The target is the peptide methionine sulfoxide reductase MsrB: MDKVQKTDEEWRRELTAEQYHVTREKGTERPFSGEYDKTKETGTYLCVACGNPLFTSETKFDSGSGWPSFSAPLSQESVRTEEDDKLFMRRTEVLCSRCDAHLGHVFDDGPQPTGQRYCMNSVALKLEKEGEKK

Our starting design is a 76-residue minibinder: QPPSFYPFVFPGIETEEDFEEMDEFFEDEREYIRERLEEAKRNGEDVEDIERFLRRLESDYEDFLEAYEDYKRKNQ

This is the structural model for those sequences.
């Protein structure tokens, strides 16, 4: 696995302020506001920071939560997880395995067969549509 | 069962600052969702998910207030 490491200054130059806030400062986009909340287009969702392929549209589902949701990552090596205890919530943080960008959280209330709901910030993702492969 | 949007765990509020932090979170989030709901109505968007989110948030707030009452009893 090829890790991507950059300084905070380098990330600030490459990312928008909102992208930086979410991916590097563990911010959360507001519900019902993100670009990919209701997106149905076919493609691969990449880490917005480093381009690591994270999710395929095939596992995306409508959770009604106000954030884009996936039932599984593209592979077990696409993401990694850490425990997150904030505001009296015990959540499992999901990070990009290549650059450690904060992506969102994973929950056990997802659809079968995985039972998982990867609840992602749209700002942390970039959809590479099937017809846009370059 | 609808999915859990914020999986709050109120094992016990330990300080008044805990209460204040959570109360602020709930007030800010409710205000945002109400504004987003009005925007969605103006735009002709389907509002069912937003309304459900707001109802769940209000229910979570009621659970939070109950936990705070338990905290006050413990600290008499």
């Amino acid at each position: 696995m090829d890790k991507v490491q950059k300084t905070d200054e380098e990330w600030r130059r490459e990312l928008t302020a909102e992208q930086y806030h979410v991916t590097r400062e563990k911010g959360t986009e507001r519900p019902f506001s993100g670009e990919y909340d209701k997106t149905k287009e076919t493609g691969t969702y990449l880490c917005v920071a480093c381009g690591n392929p994270l999710f395929t549209s095939e596992t995306k589902f409508d959770s009604g939560s106000g954030w884009p949701s996936f039932s599984a990552p593209l592979s077990q090596e696409s993401v990694r997880t850490e425990e997150d205890d904030k505001l009296f919530m015990r959540r499992t943080e999901v990070l990009c395995s290549r650059c450690d960008a904060h992506l969102g959280h994973v929950f056990d209330d997802g659809p079968q067969p995985t039972g998982q709901r990867y609840c992602m910030n749209s700002v942390a993702l970039k959809l590479e549509k099937e017809g846009e492969k370059k | 069962q609808p999915p859990s949007f914020y999986p709050f765990v109120f094992p016990g509020i330990e300080t008044e600052e805990d209460f204040e932090e959570m109360d602020e979170f709930f007030e800010d989030e409710r205000e945002y969702i109400r504004e987003r709901l009005e925007e969605a109505k103006r735009n002709g968007e389907d509002v069912e998910d937003i309304e459900r989110f707001l109802r769940r948030l209000e229910s979570d707030y009621e659970d939070f207030l109950e936990a705070y009452e338990d905290y006050k009893r413990k600290n008499q």

The site has a floor around the target's W67, flanked by a strand and loop running from L87 to R91 and by a loop carrying R30, P31 and F32. The binder lays its N-terminal loop across the floor and rests its two helices on the flanks. Every structure and outcome here is a computer prediction, not a measurement.

We begin with F8L/F25W/F53V. These phenylalanines touch the target at M89, at L87, and at P31, F32 and W67, respectively. The variant comes out far behind the start in the prediction. It has no reliable placement, so lost aromatic packing is only a guess at the cause.

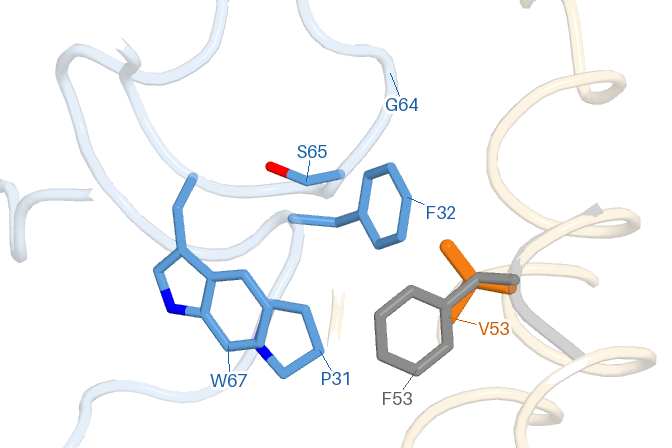
F53V, with the old side chain gray, the new one orange, and target residues P31, F32, G64, S65 and W67 blue. Each close-up shows one of several predicted models, with close polar atoms joined by dashes; the text follows the consensus of the predictions, so the two can differ.

Next is R36K/D49K. R36 lies against the target's F32 and hydrogen-bonds to its backbone, while D49 touches F32 and G64 and forms a salt bridge with the target's K38. The pair is predicted to weaken binding greatly. No dependable pose emerges, but putting a positive charge opposite K38 plausibly turns attraction into repulsion.

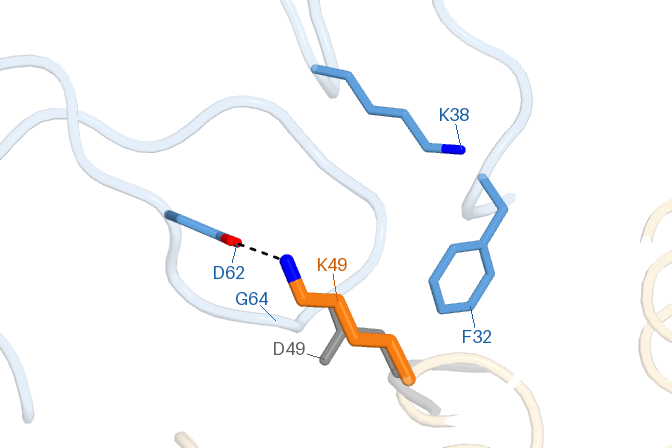
D49K beside target residues F32, K38, D62 and G64.

Now take P3L/Y32W. P3 only grazes the target's S63, D109 and R117; Y32 rests on its R30 and P31, hydrogen-bonding to the P31 backbone. This design is expected to be a stronger binder, and becomes the running best. Leucine packs where proline hardly reached, and tryptophan keeps the hydrogen bond while extending to the target's S33. Either larger side chain could help by burying more surface.

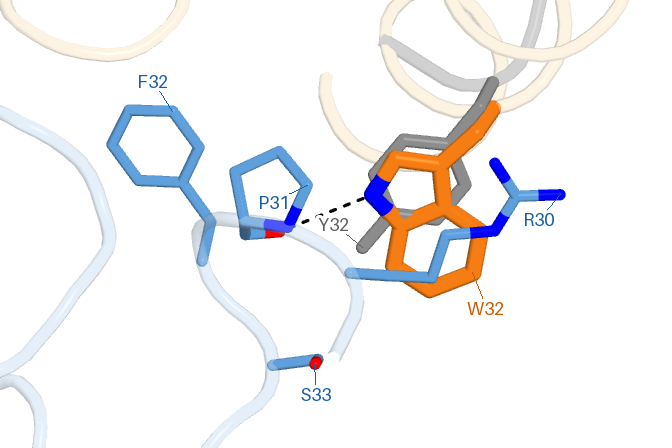
Y32W with target residues R30, P31, F32 and S33.

From there we try G12L/E29D. G12 brushes the target's F88, and E29 pairs with its R30 and touches P31. The prediction puts this behind the running best. Leucine merely skims F88 and R90, while aspartate keeps the salt bridge but loses P31. Perhaps the shorter acid strains the helix's fit, since other packing slips too.

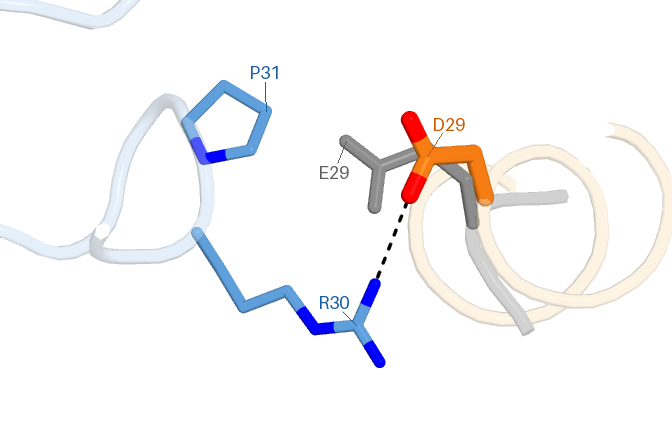
E29D near the target's R30 and P31.

In F8T/D28K, we replace a ring lying on the target's M89 and an acid that scarcely reaches its R30. The result is predicted to bind more weakly. Neither new residue holds a contact, the binder shifts, and its L3 leaves the target's D109 and R117. F8 may help seat the whole loop.

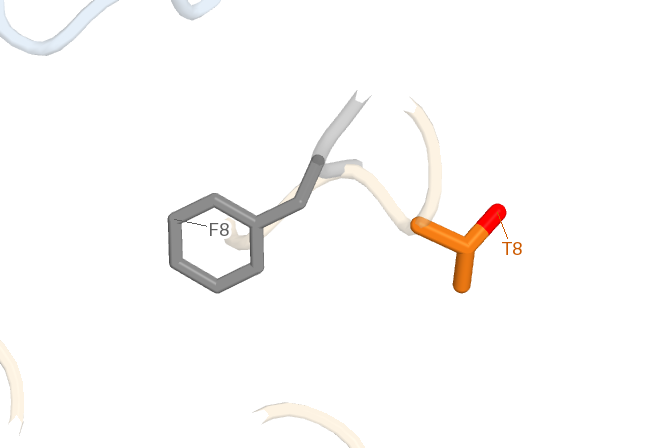
F8T, with the old binder overlaid on the new pose and no target residue near enough to draw.

What about Y6L/F8Y? Both original rings touch the target's M89, and Y6 also meets W67. This step comes out behind in the prediction. In a shifted pose, L6 keeps W67, while Y8 moves to the target's T28 and W67 and makes a backbone hydrogen bond to R91. Those gains apparently cannot repay leaving M89 and dislodging the binder's L3.

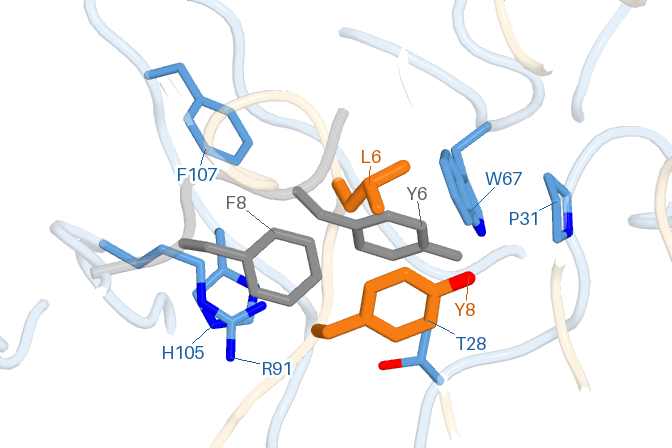
Y6L/F8Y, with the old binder overlaid on the new pose, among target residues T28, P31, W67, R91, H105 and F107.

M22K/W32Q changes both flanks: M22 covers the target's L87 and F88, and W32 its R30, P31 and S33. Predicted binding is much weaker. Lysine retains only F88, glutamine only R30, and the binder's loop loses packing as well. These patches probably suit nonpolar side chains better.

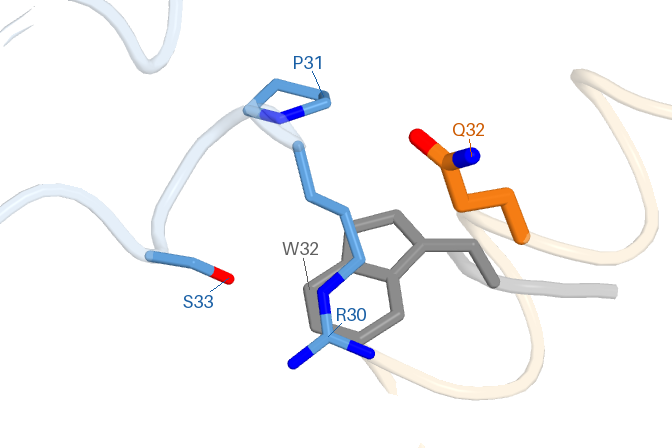
W32Q against the target's R30, P31 and S33.

Then comes E21L/I33F, where E21 touches the target's L87 and I33 sits on its P31 and F32. We get a design expected to be a far weaker binder. The ring might crowd the space isoleucine fills, but without a trustworthy pose the contacts cannot tell us.

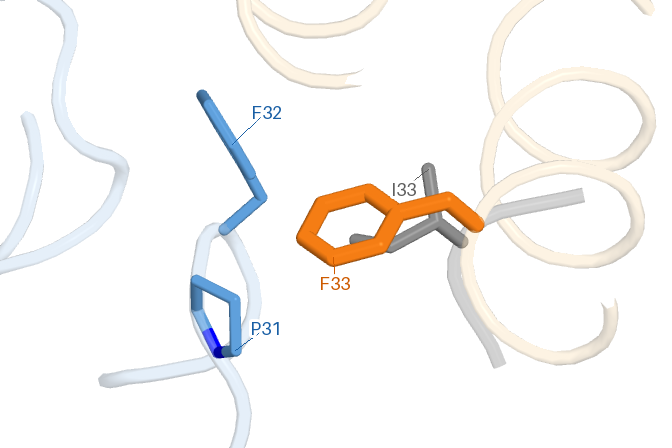
I33F next to target residues P31 and F32.

Consider F5M/M22A. F5 lies on the target's S65, and M22 on its L87 and F88. Together the substitutions are predicted to strengthen binding, and both carry forward. M5 reaches the target's T28, W67, F107 and C119, and its backbone hydrogen-bonds to R91. Alanine keeps F88, which the binder's F8, F10 and F19 now also touch. Flexible methionine seems to enter a recess the ring did not, although the room left by alanine may matter too.

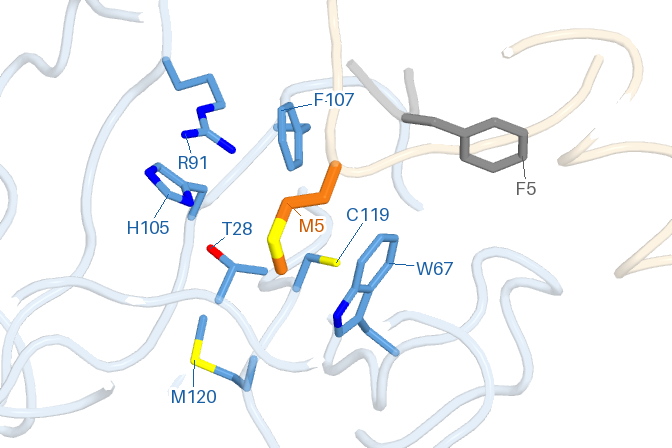
F5M among target residues T28, W67, R91, H105, F107, C119 and M120.

On this background we test F8D/E14L. Both old residues touch the target's F88, and F8 also covers M89. The variant falls behind in the prediction. Neither replacement keeps a lasting contact, and the binder's V9 loses its backbone hydrogen bond with F88. A carboxylate is probably a poor partner for this greasy patch.

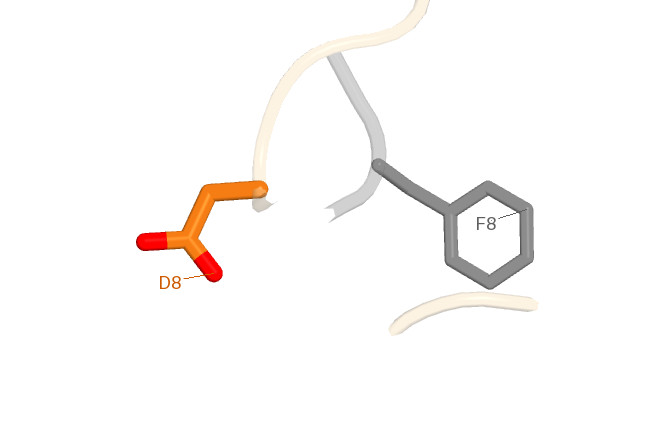
F8D, with the old binder overlaid on the new pose and no target residue within drawing range.

With G12L/W32Y, we change a glycine that has no stable contact and a tryptophan on the target's R30, P31 and S33. Predicted binding is about the same, so the running best stays. Leucine finds the target's R90; tyrosine gives up S33 but hydrogen-bonds to the P31 backbone. Gains and losses may simply cancel.

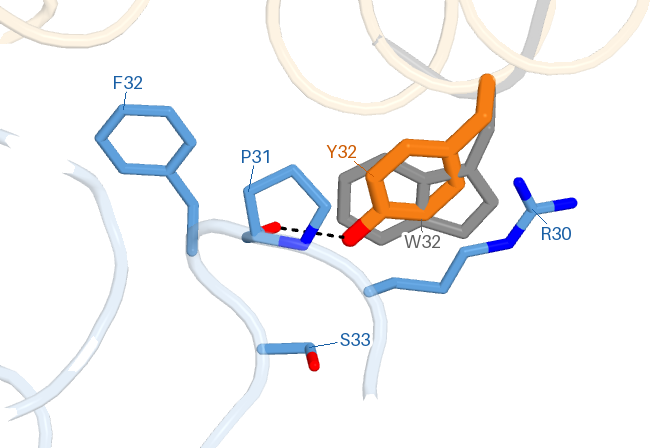
W32Y with the target's R30, P31, F32 and S33.

E29D/D49T alters the acids paired with the target's R30 and K38; D49 also touches F32 and G64, close to the like-charged D62. This design is predicted to bind far more weakly. D29 still bridges to R30, and threonine keeps the packing but loses K38. That salt bridge may outweigh any repulsion from D62, though E29D has accompanied a setback before.

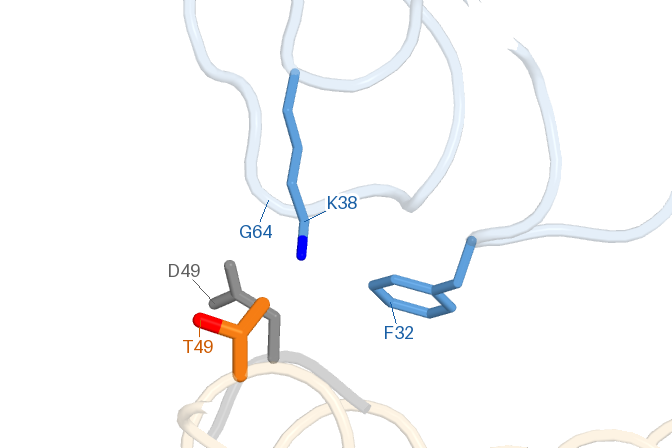
D49T beside target residues F32, K38 and G64.

Back in the loop, we try L3K/P7N/P11S. L3 touches the target's S63, D109 and R117, P7 rests on its M89, R91 and F107, and P11 has no regular partner. The trio comes out ahead in the prediction and becomes the running best. K3 keeps D109 and R117, S11 stays free, and N7 hydrogen-bonds to the target's R90 backbone through both backbone and side chain. Proline lacks a backbone NH, so replacing it plausibly allows pairing with this strand, though no substitution is tested alone.

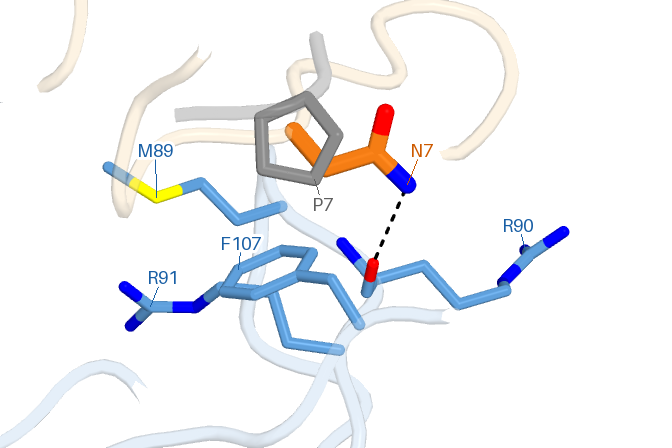
P7N alongside target residues M89, R90, R91 and F107.

Now F8V/W32Y: F8 spans the target's F88 and M89, while W32 at this point touches just R30. The step is predicted to weaken binding. Valine holds F88 but loses M89, and tyrosine adds packing and a hydrogen bond at P31. Since W32Y appeared in a neutral step earlier, valine is the likelier cause.

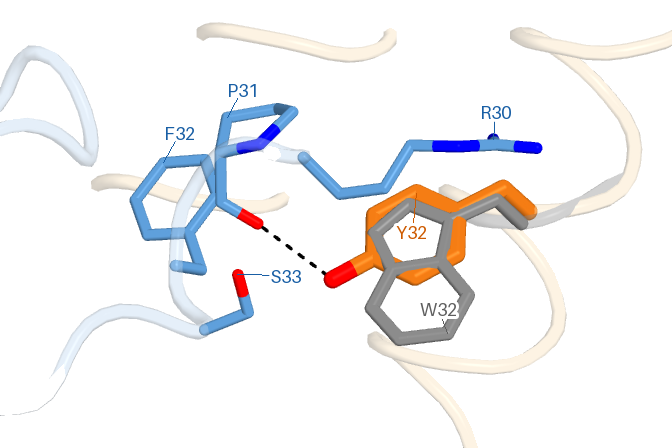
W32Y near target residues R30, P31, F32 and S33.

D18Q/W32Y combines that same ring exchange, at the target's R30, with replacing an aspartate that touches its L87. The prediction comes out about level, and neither substitution is kept. Glutamine lets go of L87, while tyrosine again bonds to the P31 backbone. Either aromatic residue seems workable at binder position 32.

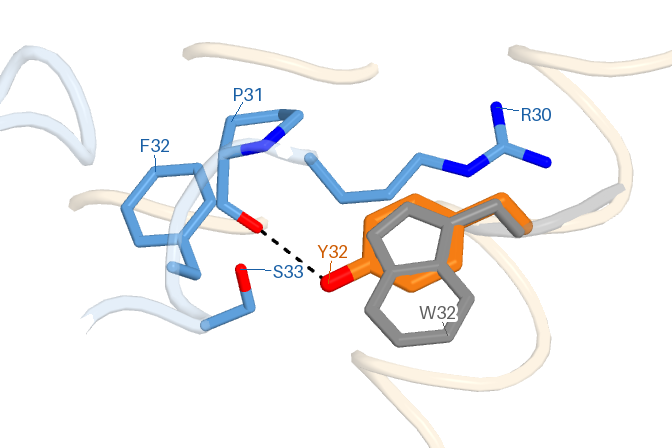
W32Y facing the target's R30, P31, F32 and S33.

In K3L/E29M, we replace the lysine on the target's D109 and R117 and the glutamate paired with its R30. The variant is expected to be a weaker binder. Leucine regains S63 and methionine touches P31, but the salt bridge is gone. Leucine served in earlier running bests, so the lost charge pair is the more plausible explanation.

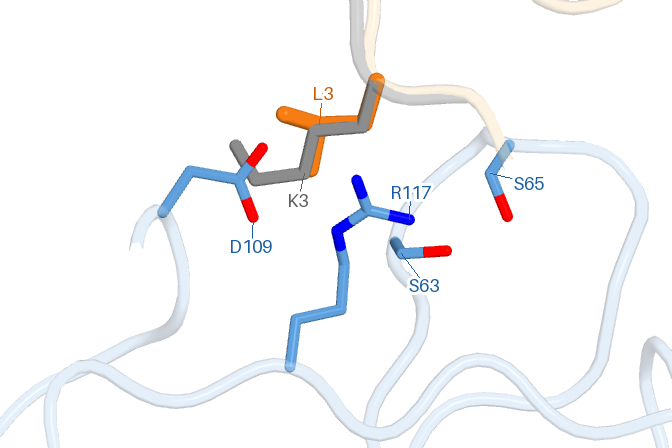
K3L with target residues S63, S65, D109 and R117.

The best design overall therefore carries P3K/F5M/P7N/P11S/M22A/Y32W. Its interface is modelled with confidence, and it is predicted to bind far more tightly than the start.

Its sequence is: QPKSMYNFVFSGIETEEDFEEADEFFEDEREWIRERLEEAKRNGEDVEDIERFLRRLESDYEDFLEAYEDYKRKNQ

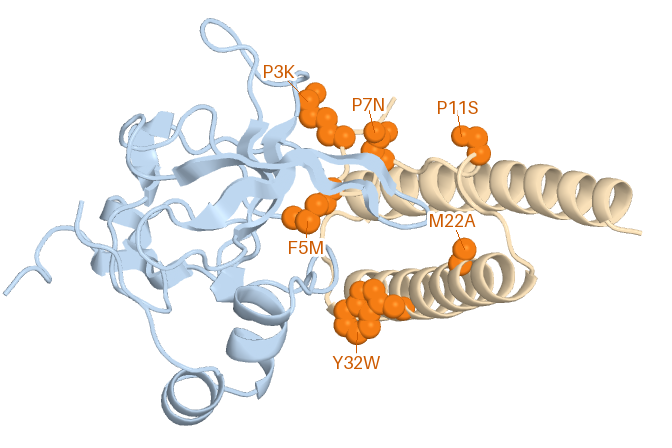
The final complex, with the target pale blue, the binder pale orange, and side chains that differ from the start as orange spheres.

So what does MsrB want from a binder? In the binder's loop, the predictions favor a flexible, nonpolar methionine at position 5, reaching the target's W67 and C119, and backbone hydrogen bonds from N7 and V9 to its R90 and F88. They favor aromatic rings at binder positions 6 and 8 over the target's M89. Every design that replaces F8 falls behind in the prediction, even with tyrosine, although each carries other substitutions too.

On the binder's helices, the predictions favor glutamate at 29 and aspartate at 49, facing the target's R30 and K38, with tryptophan or tyrosine at 32; alanine is enough at 22. The binder's I33, R36, I50 and F53 stay gathered around the target's P31 and F32. With the caution that these substitutions come in groups, the things to avoid are shortening or removing those acids, putting charge against the target's L87, F88 and M89 at binder positions 8 or 22, and trading interface rings for small or polar side chains.